Shaping a nanobody against a BrnT family toxin

The target is a BrnT family toxin from Aphanothecaceae, or possibly one domain of it. Its site combines strands, helices and loops, with hydrophobic side chains lying among charged ones.

Target sequence: MQIGYDPQKNQKNIVERGLPFDNVIFLNWEQALIRIDDRKDYGEVRYNAFAIGEDGKAYSVTFTIRGDVVWIISFRRARDKERRLYEQRS

Starting nanobody (VHH): QVQLVESGGGLVQPGGRLRLSCAASGFTRPPWLRQWYRQSPGTERELVAAIATRTGETDYGDSVKGRFTISRDNAKTTVYLEMNSLKPEDTATYYCSALGRLDLYWGRGTQVTVSS

Co-folded model of the target and the binder:
């Protein structure tokens, strides 16, 4: 498993959301809904994933690929609206 | 062991077309994201196309949108890149990739050259 992230963003996410970026490894990636986010923020392509965690809760992850590494940009709980959209599409 | 093998590259004139294939083997479970990237010497790899395996959702890099189409063979975990209206700036080594859980896998690449 090769993930990377900005340590300062990770620490902020722990403080504000209680969600260490390392915890993305416990999401159900095989059932994830993936969208490509090609907005021009940093000259790189980003992916938005919606996935269910082991706790049965829905999460949203933004990541990119840098070299051979999946780079986590953000990790949060999904909103109820996002979960309903996921359920309609599966 | 996981292997991704690209094929279908070659030399083509501007305005031409090619179809690339990427065969995947050795995955215990199907990868959930398949992609095509390309790279010219001295540049960084550029996303060309992606397909989410479960839903079939696709997206494309801006420079190829409307000209290239990614698709898949559900029975064999093969993905394709149909390239139309090829331009000299499409010249590159084309790589397929697959994401299984959070592990990223790459093929060896196939050369596409668009030249008059």
């Amino acid at each position: 498993m090769q993930i990377g992230y900005d340590p300062q963003k990770n620490q902020k996410n722990i403080v504000e959301r209680g969600l260490p970026f390392d915890n993305v490894i416990f999401l159900n990636w095989e059932q994830a809904l993936i969208r490509i986010d090609d907005r021009k923020d940093y000259g790189e392509v980003r992916y938005n994933a919606f996935a269910i965690g082991e706790d049965g809760k829905a999460y949203s992850v933004t990541f990119t690929i840098r070299g051979d590494v999946v780079w986590i940009i953000s990790f949060r709980r999904a909103r109820d609206k996002e979960r309903r959209l996921y359920e309609q599409r599966s | 062991q996981v292997q991704l093998v690209e094929s279908g590259g070659g030399l083509v004139q501007p305005g031409g077309r090619l179809r690339l294939s990427c065969a995947a083997s050795g995955f215990t479970r199907p990868p959930w994201l398949r992609q095509w990237y390309r790279q010219s010497p001295g540049t960084e790899r550029e996303l060309v196309a992606a397909i989410a395996t479960r839903t079939g959702e696709t997206d494309y890099g801006d420079s190829v949108k409307g000209r290239f189409t990614i698709s898949r063979d559900n029975a064999k975990t093969t993905v394709y890149l149909e390239m139309n209206s090829l331009k000299p700036e499409d010249t590159a080594t084309y790589y397929c990739s697959a994401l299984g859980r959070l592990d990223l896998y790459w093929g060896r690449g196939t050369q596409v050259t668009v030249s008059s």

Residues are numbered sequentially along each chain, not by an antibody scheme. All structures and binding outcomes here are computational estimates, and none has been measured. Each mutant is built from and compared with the current lead, initially the starting nanobody.

Q: The binder's CDR1 Gln35 hydrogen-bonds to target Tyr47. Is Gln35→Val likely to gain or lose affinity?

A: Likely neither; predicted affinity holds. Valine cannot make that bond and only grazes Tyr47, so the bond appears dispensable. The lead stays.

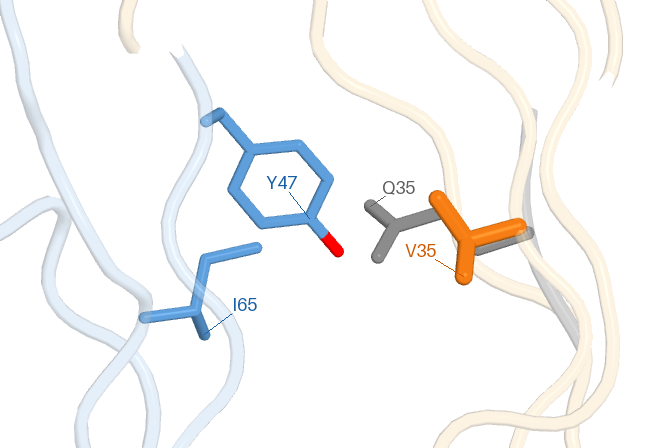
Gln35→Val near target Tyr47 and Ile65, with the old side chain gray, the new one orange and target residues blue. In every panel, a dashed line is a polar contact in that particular model; only those that persist from model to model count as bonds in the text.

Q: In CDR1, binder Leu33 rests against target Tyr47, the partner of Gln35. If we introduce Leu33→Ser and Gln35→Phe, should we expect improvement?

A: No, expect a steep decline, with no reliable binding pose. Serine offers little hydrophobic surface and phenylalanine may crowd the tyrosine, but their effects cannot be separated.

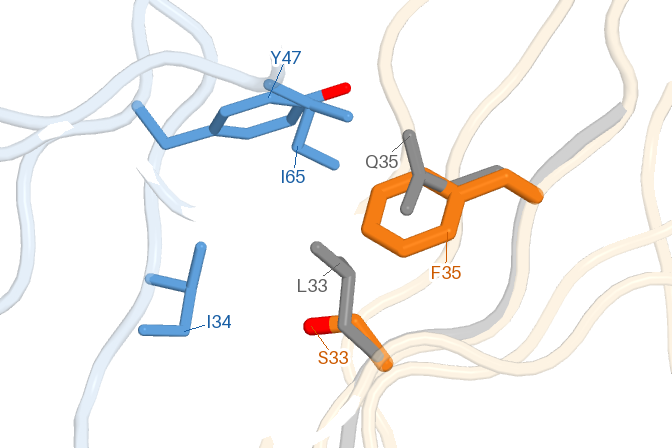
Leu33→Ser and Gln35→Phe, laid onto the lead's pose, near target Ile34, Tyr47 and Ile65.

Q: Binder Leu33 contacts target Tyr47, while CDR2 Glu57 forms a salt bridge with target Arg35. What do Leu33→Arg and Glu57→Gln do to engagement?

A: They probably weaken it greatly, and the model finds no convincing placement. Arginine brings charge to a hydrophobic contact, and neutral glutamine cannot form a salt bridge. Either could be responsible.

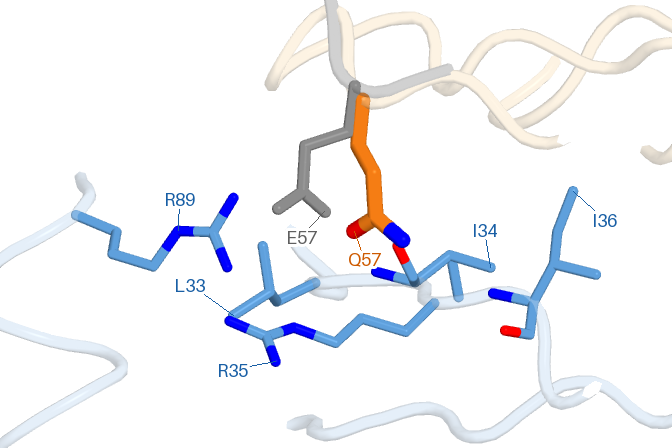
Glu57→Gln, laid onto the lead's pose, near target Ile34, Arg35 and Ile36.

Q: The binder's CDR1 Arg29 makes a salt bridge with target Glu30. Its CDR2 Asp59 touches target Ile36, close to the like charge of Asp38. Could you tell me whether Arg29→Asn with Asp59→Asn improves affinity?

A: No, predicted affinity is steady, and the lead stays. Asn29 still touches Glu30 without the salt bridge, while Asn59 keeps Ile36 and hydrogen-bonds to Asp38. A lost attraction may offset a relieved repulsion, or neither may matter much.

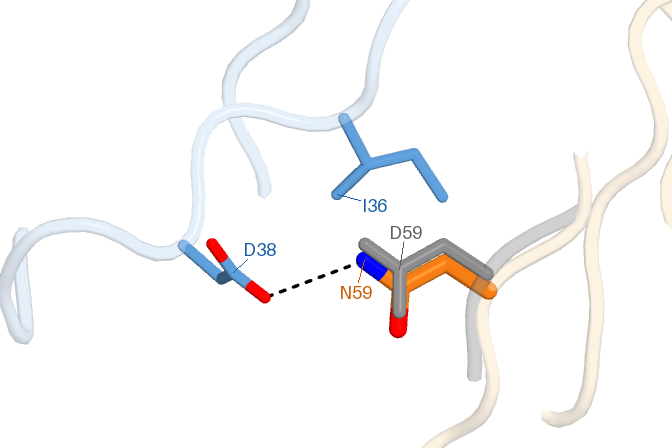
Asp59→Asn beside target Ile36 and Asp38.

Q: The binder's CDR3 Leu102 nestles among target Met1, Ile3, Val24, Ile25 and Trp29, and its Leu33 meets target Tyr47. Is Leu33→Phe with Leu102→Gln likely to gain or lose affinity?

A: Likely to lose a great deal, and no dependable pose emerges. A polar amide seems poorly suited to the greasy pocket around binder position 102, though the larger ring at 33 may contribute.

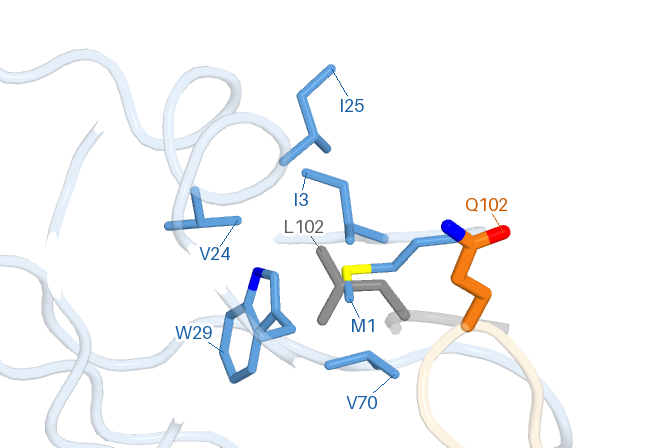
Leu102→Gln among target Met1, Ile3, Val24, Ile25, Trp29 and Val70.

Q: Those same binder leucines meet target Tyr47 and the hydrophobic pocket. Should we expect improvement from Leu33→Tyr and Leu102→Arg?

A: No, expect a large decline, again without a credible pose. Burying arginine with no acidic partner is generally costly, and tyrosine may be too bulky. The pairing leaves the cause open.

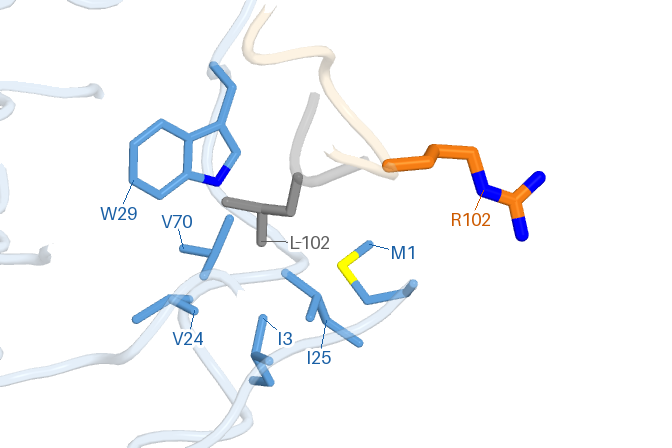
Leu102→Arg, laid onto the lead's pose, among target Met1, Val24, Ile25 and Trp29.

Q: The binder's CDR3 Asp103 hydrogen-bonds to the backbone of target Met1. What follows for engagement from Asp103→Gly?

A: Probably no change, so the lead stays. Glycine hardly reaches Met1, and the pose shifts. Binder Trp32 trades target Ile34 and Phe63 for Met1, while binder Leu33 gains Ile34 and binder Leu47 gains Tyr47. The new contacts may compensate for those lost.

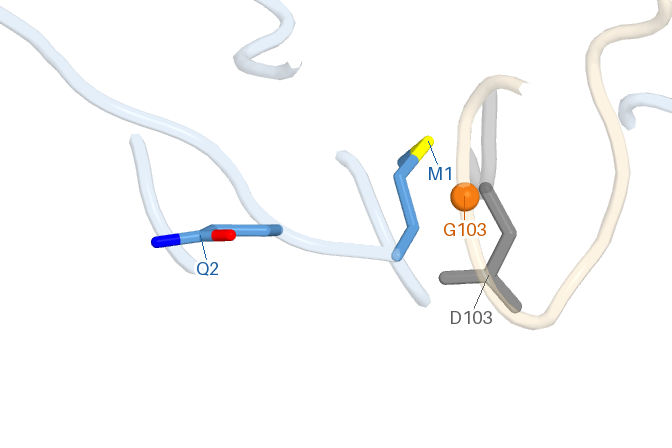
Asp103→Gly beside target Met1 and Gln2.

Q: Binder Asp59 lies against target Ile36 near Asp38, and binder Leu102 occupies the pocket by target Trp29. Does Asp59→Gln with Leu102→Arg improve affinity?

A: No, predicted affinity drops, and the pose is uncertain. Binder Leu33 is intact here, and an amide at 59 was tolerated in an earlier pair, so suspicion falls on Arg102, although it is not tested alone.

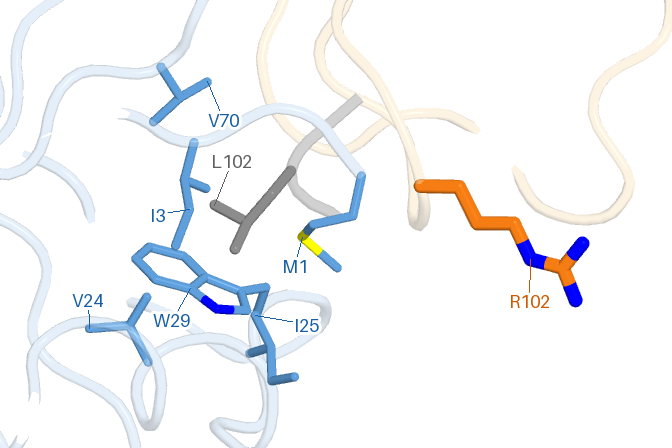
Leu102→Arg, laid onto the lead's pose, near target Ile3, Ile25, Trp29 and Val70.

Q: The binder's CDR2 Ala52 touches target Ile34. Is Ala52→Val likely to gain or lose affinity?

A: Likely to gain, and this mutant becomes the current lead. Valine reaches both Ile34 and Ile36, its extra methyl groups plausibly filling space over the target's hydrophobic strand. Binder Glu57 also gains Ile36 and Leu102 gains target Val70, while a few contacts fade, including that of binder Leu104 with target Ile65.

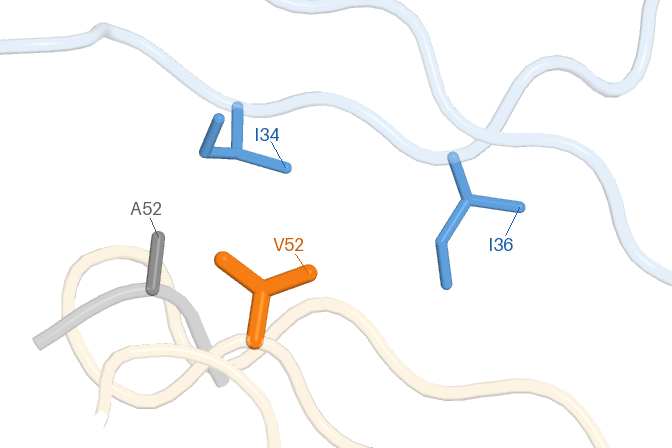
Ala52→Val beside target Ile34 and Ile36.

Q: Binder Leu102 now contacts target Met1, Val24, Ile25, Trp29 and Val70, and CDR3 Leu104 leans on target Asp68. If we introduce Leu102→Phe and Leu104→Gly, should the binder improve?

A: No, expect a sharp decline, with no trustworthy pose. Phenylalanine is hydrophobic but may be the wrong shape for the pocket, while glycine removes a side chain and may loosen the loop. Neither can be singled out.

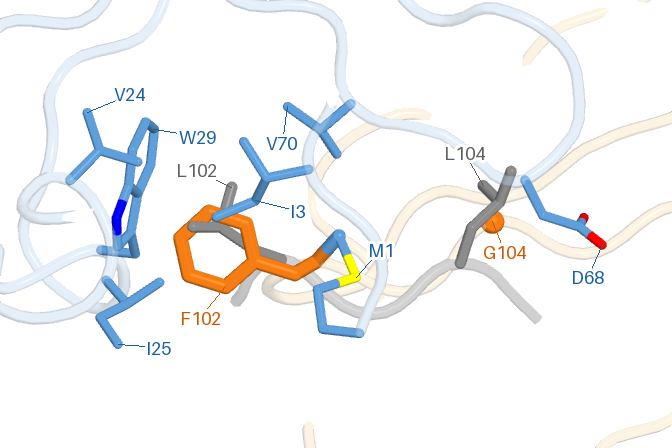
Leu102→Phe and Leu104→Gly near target Met1, Ile25, Trp29, Asp68 and Val70.

Q: The binder's CDR3 Leu99 sits against target Phe63 and Val70. How does Leu99→Ser affect engagement?

A: Engagement is probably far weaker, and the model cannot place the binder with confidence. This lone change marks position 99 as important, presumably because a small polar serine cannot cover the hydrophobic strand surface as leucine does.

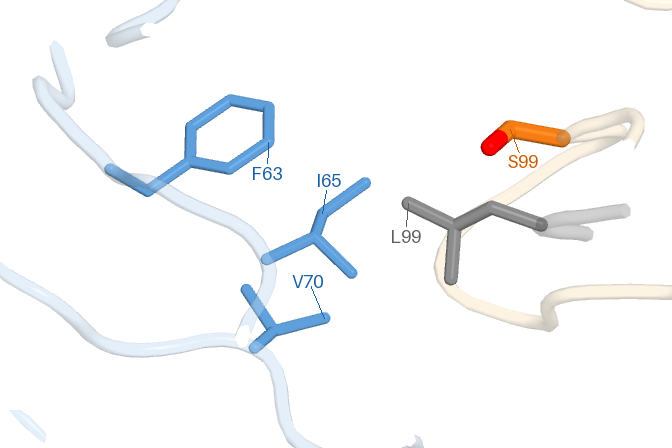
Leu99→Ser near target Phe63, Ile65 and Val70.

Q: Binder Leu33 and Gln35 both engage target Tyr47. Could you tell me whether Leu33→Gly with Gln35→Pro improves affinity?

A: No, predicted affinity drops. Neither new residue keeps a stable contact, although the binder still docks and its Trp32 picks up Tyr47. Lost packing is a plausible cause, as is backbone strain from proline.

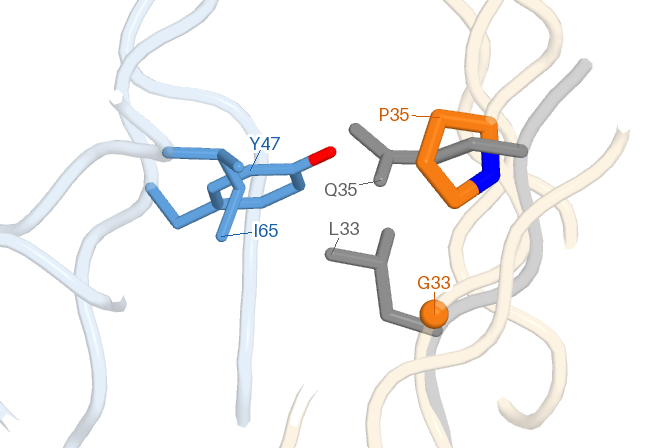
Leu33→Gly and Gln35→Pro near target Tyr47 and Ile65.

Q: Binder Leu33 has target Tyr47 as its partner. Is Leu33→Ile likely to gain or lose affinity?

A: Likely to gain, giving a new lead. Isoleucine keeps Tyr47 and adds target Ile34 and Phe63. It matches leucine in size but branches nearer the backbone, which apparently fits this patch better. Binder Ala50 also gains target Val45, Val52 gains Tyr47, and Glu57 hydrogen-bonds to the backbone of target Ile36, though binder Arg45 loses a salt bridge with target Asp68.

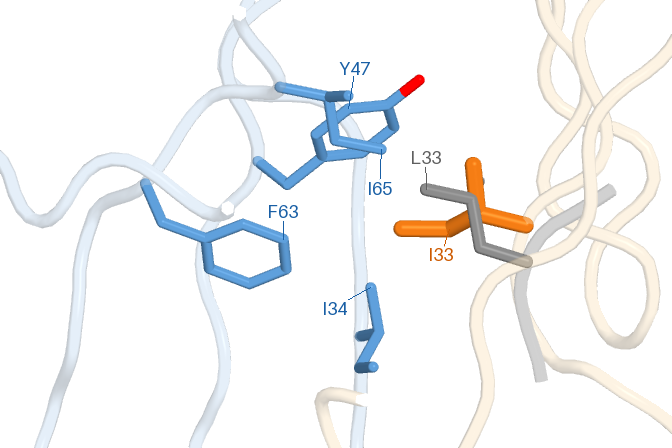
Leu33→Ile among target Ile34, Tyr47, Phe63 and Ile65.

Q: The binder's CDR2 Thr55 only brushes target Ile34, and its CDR3 Gly100 has no lasting contact. Should we expect improvement from Thr55→Asn and Gly100→His?

A: Yes, improvement is expected, and both changes are carried forward. Asn55 hydrogen-bonds to the backbone of Ile34, while His100 just grazes target Glu30. An amide suits an exposed strand backbone and offers the more visible explanation, but neither change is tested separately.

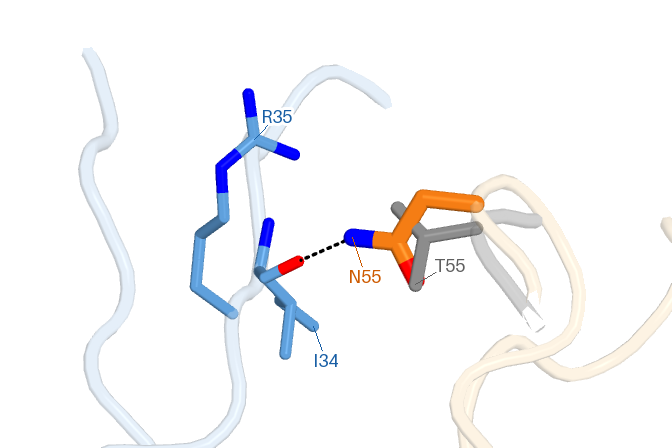
Thr55→Asn beside target Ile34 and Arg35.

Q: The binder's CDR1 Trp32 lies against target Trp29 and Ile34, and its Leu104 against target Ile65 and Asp68. What do Trp32→Ser and Leu104→Val do to engagement?

A: They probably strengthen it, and both enter the lead. Ser32 scarcely touches Ile34, while Val104 keeps both partners. Binder Ile33 gains Ile65, Leu102 regains target Val70 as Leu99 loses it, and Trp106 gains target Gly67. Smaller side chains may let their neighbors settle closer, but the contacts do not show which change helps.

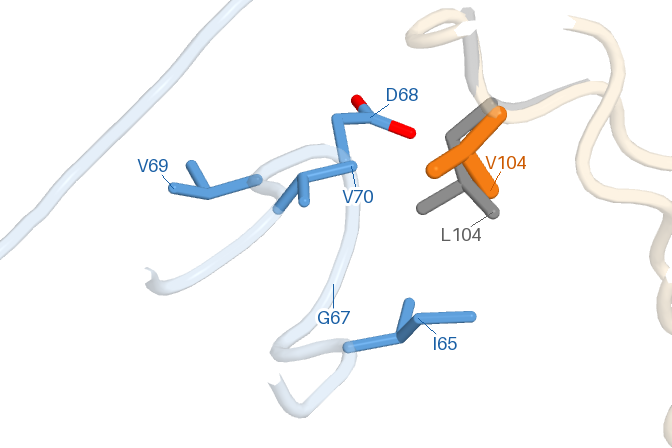
Leu104→Val near target Ile65, Gly67, Asp68 and Val70.

Q: Binder Glu57 lies along target Arg35 and Ile36, with a salt bridge to the first and a hydrogen bond to the backbone of the second. Does Glu57→Asp improve affinity?

A: No, predicted affinity is steady, and the lead keeps glutamate. Aspartate preserves these interactions, suggesting that either acid can reach. Binder Ile33 and Val104 lose touch with target Ile65 at no evident cost.

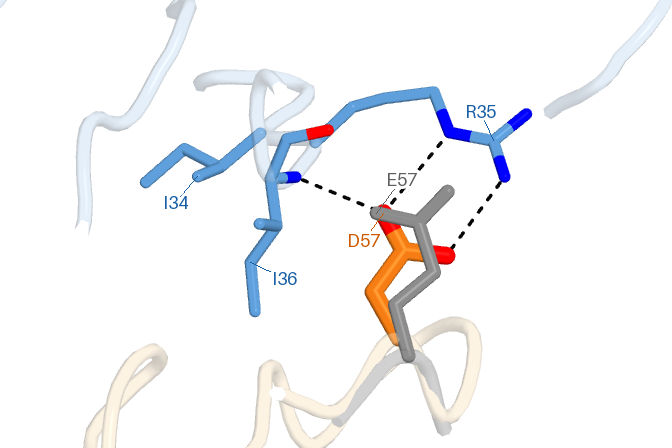
Glu57→Asp beside target Ile34, Arg35 and Ile36.

The best design overall carries Trp32→Ser, Leu33→Ile, Ala52→Val, Thr55→Asn, Gly100→His and Leu104→Val. It is predicted to bind far better than the start, with a confidently modelled interface.

Final sequence: QVQLVESGGGLVQPGGRLRLSCAASGFTRPPSIRQWYRQSPGTERELVAAIVTRNGETDYGDSVKGRFTISRDNAKTTVYLEMNSLKPEDTATYYCSALHRLDVYWGRGTQVTVSS

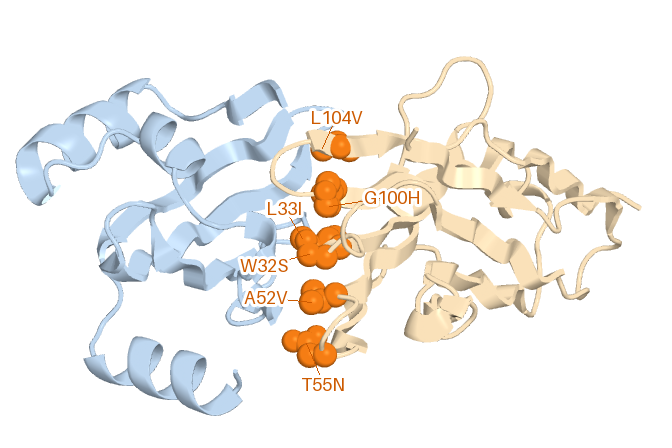
The whole final complex, with the target pale blue, the binder pale orange and side chains that differ from the start as orange spheres.

For this target, the predictions favor aliphatic side chains fitted to its hydrophobic surfaces. Binder Ile33 covers target Ile34, Tyr47, Phe63 and Ile65; Val52 meets Ile34, Ile36 and Tyr47; and Leu99 covers Phe63 and Ile65. Single changes support each of these choices. Binder Leu102 fills the pocket of target Met1, Val24, Ile25, Trp29 and Val70, and every mutant replacing it is predicted to be worse, though each carries a second change.

Around that core, the predictions favor binder Asn55 against the backbone of target Ile34, alongside His100, and the smaller Ser32 and Val104 together. Either acid at binder position 57 serves target Arg35. The side-chain interactions of binder Arg29, Gln35, Asp59 and Asp103 appear more negotiable.

The changes to avoid, by these predictions, are serine at binder position 99 and, on the weaker evidence of paired changes, polar, charged or aromatic residues at 33 and 102, or glycine at 33 with proline at 35.